Engineer: The target is a Nif11 domain/cupin domain protein from Sedimentisphaera.

Target sequence: MQPENIFENLPEDFPEGEQFDQLCSKAGVTIERIISQGHKTAEGKWLCSEKNEWVFVLKGEGVLEFQHAGQVRLKRGDYCFIPAGSRHRVADTSHEEKTIWLAIHF

Starting minibinder: GEEEQKKAFIILAEILQDIAEDHGNKKLEEIADEFMEEAEKEPNPKKLAKLLVRFLDVLEEEN

A model of the two together, with the target as the first chain:
Amino acid sequence: MQPENIFENLPEDFPEGEQFDQLCSKAGVTIERIISQGHKTAEGKWLCSEKNEWVFVLKGEGVLEFQHAGQVRLKRGDYCFIPAGSRHRVADTSHEEKTIWLAIHF
Amino acid sequence: GEEEQKKAFIILAEILQDIAEDHGNKKLEEIADEFMEEAEKEPNPKKLAKLLVRFLDVLEEEN
């Protein structure tokens, strides 16, 4: 069963890196919950998607880095729009608490 | 475009409404319904973010 509560089934450990839970994939829209604690995109690696993305930080905080455009720090209640084709990475996430990201791809 | 974004937020609102219904929690239902109203209008990401945080806070109180 997929989690029905954004706070349910939070991992104690991250043996394979950040936890990604797909909450929905329909009508060209994918919504996922991402849980991290001290995780970041590997050095020299960039994320890039064919879809636009809204990302919301619901708990904790993280830092996104955009290639050639700098970094943005997102805290609880913050959000960021990532255009399709934008190369970005997670530069850092809080080591002291879990960070819950809600990502909407469309 | 803007049509695709609106659809995406409406789908998220439906997920929140389903979660609220499964819990039988009126606070969650009210927040999810407000999220739907915002998503159906010209969505304001600042308002949506506040509603999401409130939704999570209420869920945390339950757990």
């Amino acid at each position: 069963m997929q989690p029905e509560n954004i706070f349910e089934n939070l991992p104690e450990d991250f043996p394979e890196g950040e936890q990604f839970d797909q909450l929905c994939s329909k009508a060209g829209v994918t919504i996922e919950r991402i849980i991290s604690q001290g995780h970041k995109t590997a050095e020299g690696k960039w994320l890039c998607s064919e879809k636009n993305e809204w990302v919301f930080v619901l708990k904790g905080e993280g830092v996104l880095e955009f290639q050639h455009a700098g970094q943005v720090r997102l805290k609880r209640g913050d959000y960021c729009f990532i255009p399709a084709g934008s190369r970005h990475r997670v530069a850092d996430t809080s080591h002291e608490e879990k960070t819950i990201w809600l990502a909407i791809h469309f | 475009g803007e049509e695709e974004q609106k659809k995406a937020f409406i789908i998220l609102a439906e997920i929140l409404q389903d979660i609220a219904e499964d819990h039988g929690n009126k606070k969650l239902e009210e927040i999810a319904d407000e999220f739907m109203e915002e998503a159906e209008k010209e969505p304001n990401p600042k308002k949506l973010a506040k509603l999401l945080v409130r939704f999570l806070d209420v869920l945390e109180e339950e757990n």

Analyst: Every structure and outcome here comes from prediction, not from an assay.

Engineer: Do the binder edits His23Gln, Ala49Arg and Leu52Ile weaken its hold?

Analyst: Yes, the predicted hold is much weaker, and no reliable pose emerges. In the binder's third helix, Ala49 sits against target Phe56 and Tyr79, and Leu52 against target Phe56, Leu58 and Leu102. A long charged chain or altered branching may fit this greasy patch poorly.

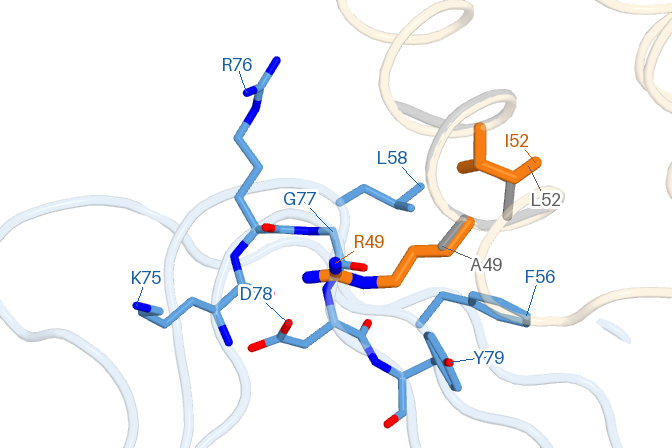
Ala49Arg and Leu52Ile, overlaid on the earlier pose near target Phe56, Leu58 and Tyr79, with old side chains gray, new ones orange and target residues blue. In every panel, a dashed line is a polar contact in that particular model; the text counts only contacts that most of the models share.

Engineer: How does Glu4Lys, Ile19Met and Ala49Arg compare with the baseline, still the starting design?

Analyst: It is predicted to bind far worse. Arg49 adds a hydrogen bond to the backbone of target Gly77, but the binder's first helix loses contacts from Phe9 and Leu12 to target Ile104. The larger residue may disturb the fit, though it isn't tested alone.

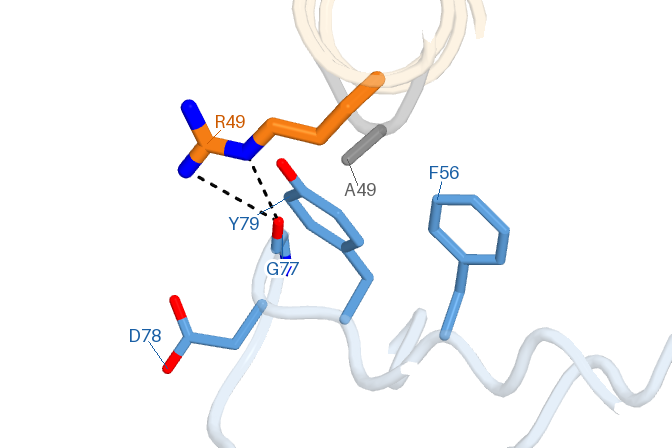
Ala49Arg beside target Phe56, Gly77 and Tyr79.

Engineer: True or false: Gln5Phe, Phe9Gln and Asp57Met cost binding.

Analyst: True, the predicted loss is large, with no dependable pose. The edits remove Gln5's hydrogen bond to target Trp54, Phe9's ring against target Trp54, Phe56 and Ile104, and Asp57's salt bridge to target Arg76. Any of these could matter.

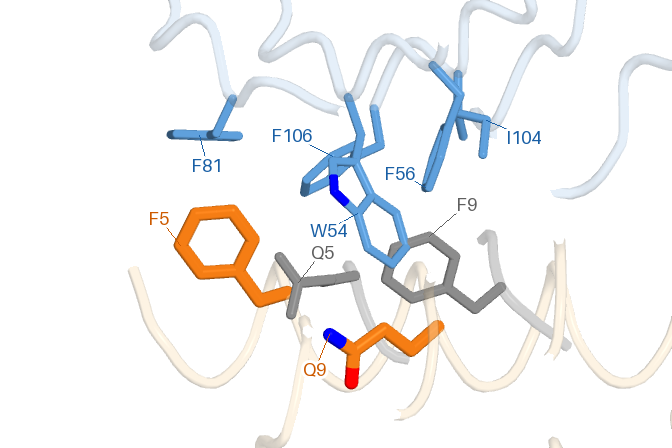
Gln5Phe and Phe9Gln near target Trp54, Phe56 and Phe106.

Engineer: What's the verdict on Lys7Tyr, Glu14Ile and Leu52Phe?

Analyst: Strongly unfavourable in the model, which cannot place the binder with confidence. In the baseline, Lys7 hydrogen-bonds to the backbone of target Ala27, and Glu14 pairs with target Lys26. The replacements give up both charges, and a rigid ring may not suit Leu52's site.

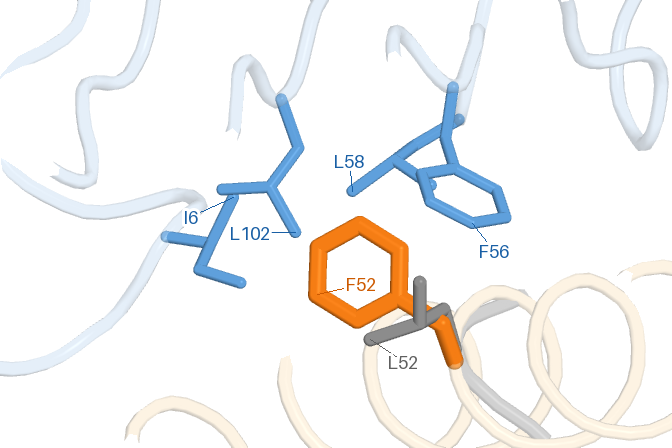
Leu52Phe, overlaid on the earlier pose near target Phe56, Leu58 and Leu102.

Engineer: Any benefit from Ile15Leu, Pro45Ile and Val53Met?

Analyst: Yes, a predicted benefit, and this becomes the baseline. Leu15 trades target Cys24 for Leu23 and Ile31. Ile45 keeps proline's contacts with target Trp54 and Tyr79 and adds Phe56, while Met53 extends along target Arg76 to Gly77. Fuller nonpolar coverage plausibly helps, but the three share the credit.

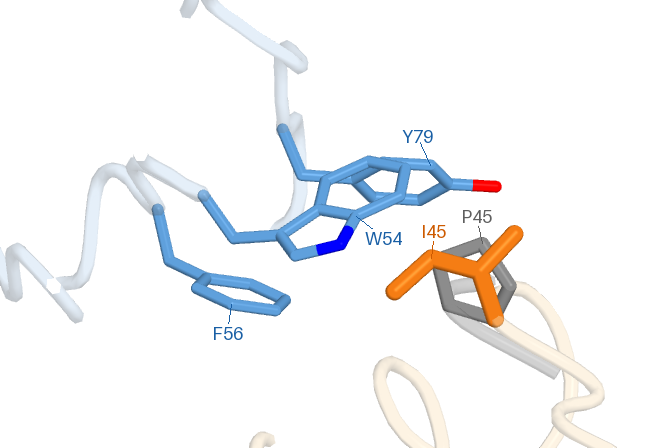
Pro45Ile against target Trp54, Phe56 and Tyr79.

Engineer: What's the likely effect of Ala8Asp, Ala49Pro and Leu59Ala?

Analyst: Likely a large loss of binding, and the pose is unresolved. Aspartate puts a charge where Ala8 meets nonpolar target Val29 and Phe106. Proline may distort the third helix beside target Tyr79, and Ala59 offers less surface to target Asn5.

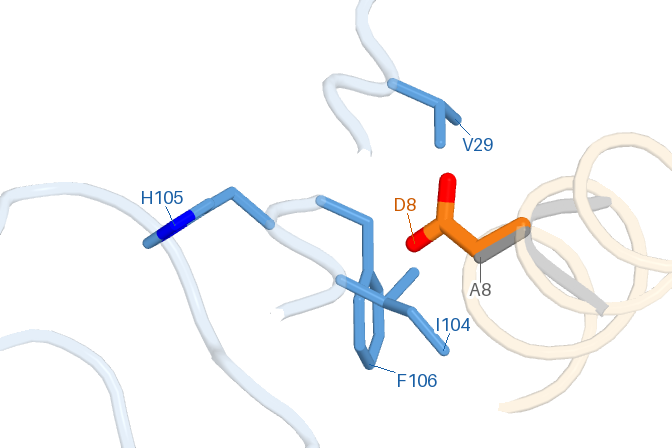
Ala8Asp, overlaid on the earlier pose near target Val29 and Phe106.

Engineer: Do Ala8Pro, Ile11Val and Leu56Val loosen the hold?

Analyst: No, the predicted hold is about the same, so the baseline stays. Val11 still touches target Lys26 and Val29, and Val56 target Phe7 and Leu58. Pro8 loses target Val29 and binder Gln5 loses its contacts, perhaps offset by new ones from binder Leu12, Leu15 and Ala49.

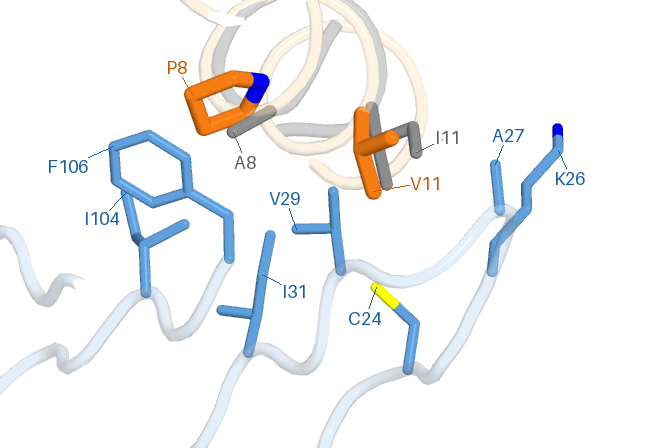
Ile11Val and Ala8Pro near target Lys26, Val29 and Phe106.

Engineer: How does Glu4Asp, His23Gln and Leu56Phe compare?

Analyst: It is expected to bind comparably and isn't kept. Gln23 preserves histidine's hydrogen bond to the backbone of target Glu4. Asp4 settles against target Phe106, and binder Phe56 adds target Ile6 to Phe7 and Leu58, without evident reward.

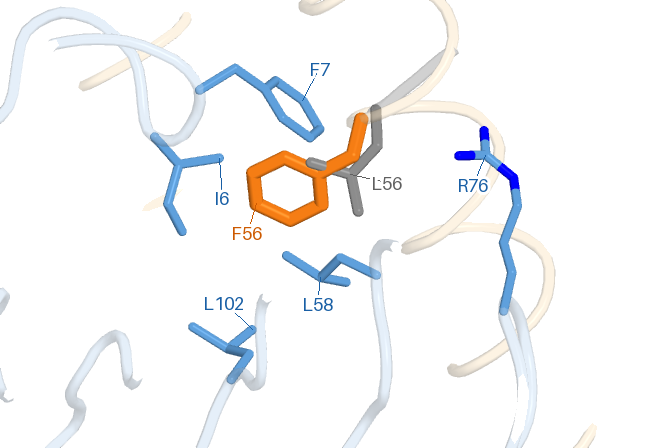
Leu56Phe near target Ile6, Phe7 and Leu58.

Engineer: True or false: Glu4Arg, Ala8Tyr and Leu12Val cost binding.

Analyst: True, predicted binding falls. Tyr8 keeps alanine's partners, but the shorter Val12 exchanges target Ile31 and Leu102 for Ile104. Binder Gln5 and Lys7 lose their hydrogen bonds, suggesting that the first helix sits less well.

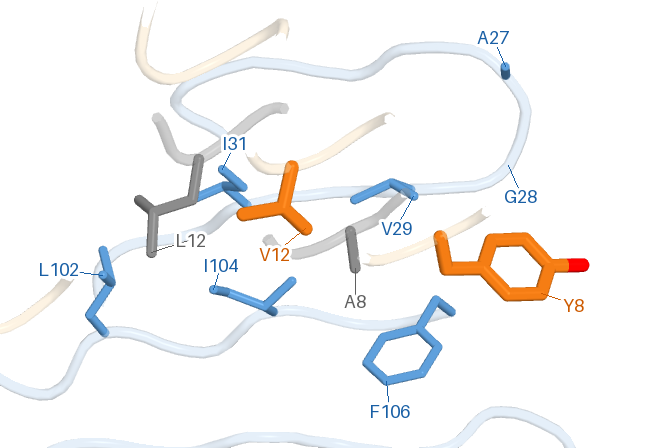
Ala8Tyr and Leu12Val near target Val29, Ile31 and Ile104.

Engineer: What's the verdict on Ile45Trp, Ala49Tyr and Leu56Trp?

Analyst: Very unfavourable, with much weaker predicted binding. Tyr49 hydrogen-bonds to the backbone of target Gly77, and binder Trp56 gains target Ile6 and Leu102. However, Trp45 loses target Trp54 and Phe56. Three big rings may be too much for one helix face.

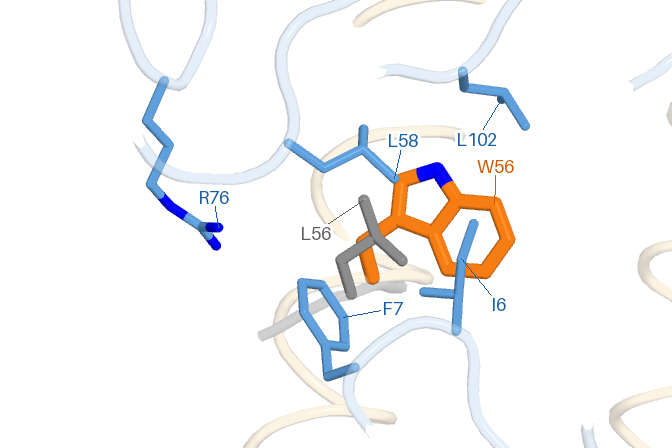
Leu56Trp near target Ile6, Phe7, Leu58 and Leu102.

Engineer: Any benefit from Leu12Ile, Ile45Asn and Glu60Tyr?

Analyst: None, the model sees a major liability, and the pose moves. Polar Asn45 only grazes the target's aromatic patch, and Tyr60 forfeits the salt bridge to target Arg76. Ile12 slides from target Ile31 and Leu102 to Val29 and Ile104.

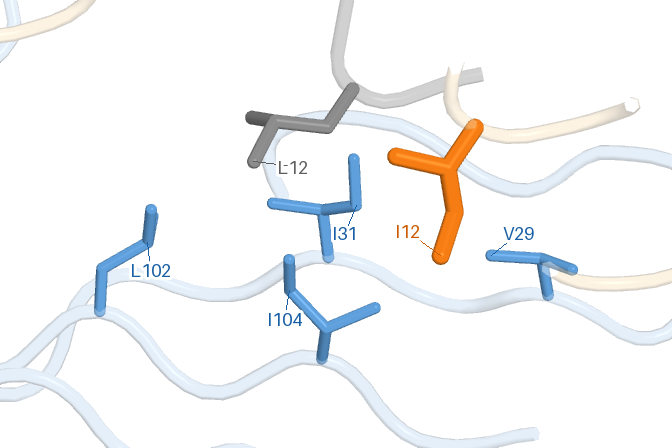
Leu12Ile among target Val29, Ile31, Leu102 and Ile104.

Engineer: What's the likely effect of His23Gln, Leu56Ala and Asn63Gln?

Analyst: Likely a gain in binding, and all three enter the baseline. Gln23 loses the hydrogen bond to target Glu4, and Ala56 keeps target Phe7 but releases Leu58. Meanwhile Gln63 reaches target Phe7, and binder Asp18 and Ile19 meet target Pro3 and Ile6. The smaller alanine may let the target's N-terminal loop settle closer, though no edit is isolated.

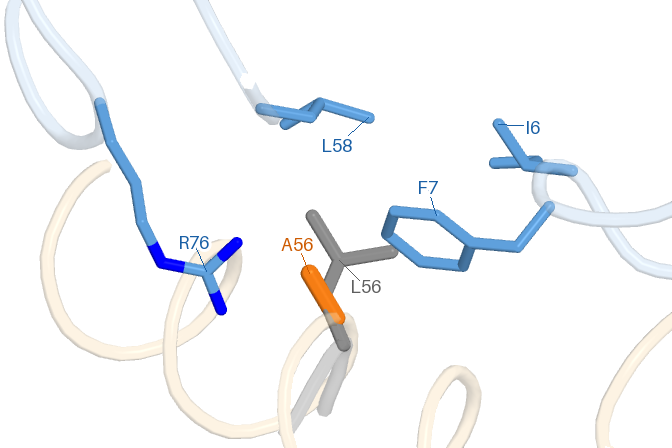
Leu56Ala near target Phe7 and Leu58.

Engineer: Do Phe9Ser, Ala49Ile and Leu59Phe reduce the hold?

Analyst: Yes, the predicted hold drops sharply. Ser9 hardly reaches target Trp54, and binder Gln5 loses its hydrogen bond there. Phe59 gives up target Ile6 and a backbone hydrogen bond with target Asn5. Ile49 keeps alanine's partners, so its role is unclear.

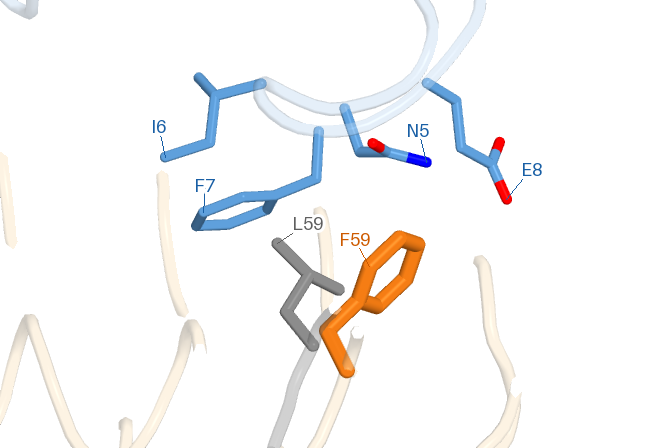
Leu59Phe beside target Asn5, Ile6 and Phe7.

Engineer: How does Lys7Arg, Glu14Asp and Gln23Met compare?

Analyst: Predicted binding is similar, and the baseline stands. Asp14 maintains the salt bridge to target Lys26, and Met23, like glutamine, only brushes target Asn5. Arg7 drops the hydrogen bond to target Ala27, which therefore seems dispensable.

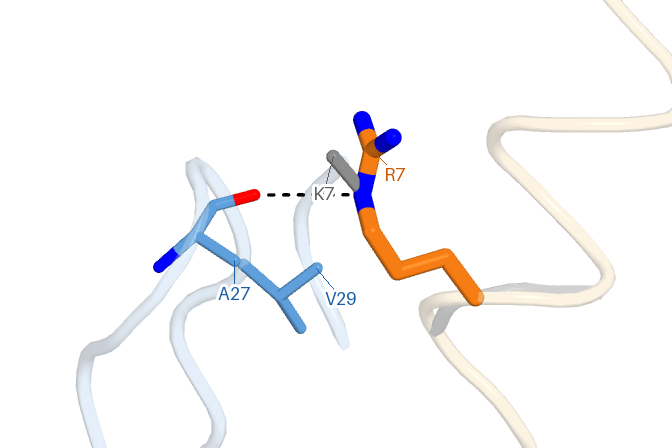
Lys7Arg near target Ala27 and Val29.

Engineer: True or false: Leu12Ile, Ile45Met and Lys46Gln cost binding.

Analyst: True, the model predicts weaker binding. Ile12 and Met45 keep their predecessors' partners, and Gln46 stays at the fringe of target Tyr79. Binder Ala49 loses target Phe56, but the contacts otherwise explain little.

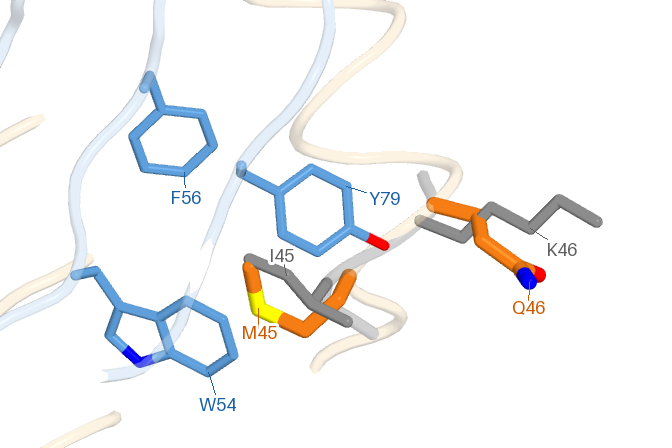
Ile45Met and Lys46Gln near target Trp54, Phe56 and Tyr79.

Engineer: What's the verdict on Leu52Ala, Ala56Thr and Glu62Val?

Analyst: Unfavourable, with weaker predicted binding. Ala52 no longer reaches target Phe56, Leu58 or Leu102, probably leaving a hydrophobic gap. Thr56 adds target Leu58, and Val62 remains peripheral.

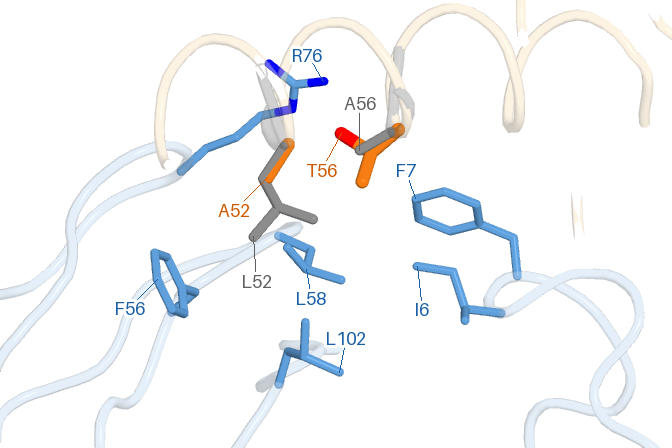
Ala56Thr and Leu52Ala near target Phe7, Phe56, Leu58 and Leu102.

Engineer: Which design comes out best?

Analyst: The one carrying Ile15Leu, His23Gln, Pro45Ile, Val53Met, Leu56Ala and Asn63Gln. It is predicted to bind better than the start, with a confidently modelled interface.

Final sequence: GEEEQKKAFIILAELLQDIAEDQGNKKLEEIADEFMEEAEKEPNIKKLAKLLMRFADVLEEEQ

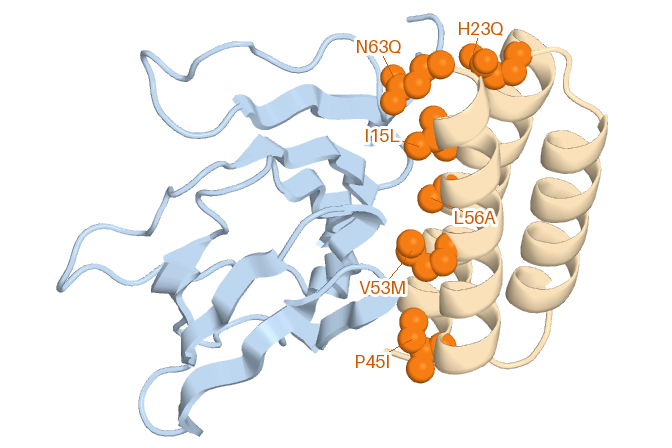
The final complex, with the target pale blue, the binder pale orange and side chains that differ from the start as orange spheres.

Engineer: What does this target want from a binder?

Analyst: The predictions favor two helices laying well-fitted nonpolar side chains across its strands, though grouped edits make each preference an inference. In the binder, that means aromatic Phe9 by target Trp54, Leu12 and Leu15 by target Ile31, Ile45 on the aromatic patch, Leu52 by target Phe56, Leu58 and Leu102, and Met53 along target Arg76.

Small residues suit binder positions 8 and 49. Position 56 tolerates several sizes, with alanine in the best design, where binder Leu59 and Gln63 also meet the target's N-terminal loop. At the rim, the predictions favor acids at binder positions 14, 57 and 60, facing target Lys26, Arg76 and Lys59.

They disfavor designs that replace binder Ala49, reshape Leu12 or Leu52, put polar residues at 9 or 45 or a charge at 8, or crowd the third helix with large rings.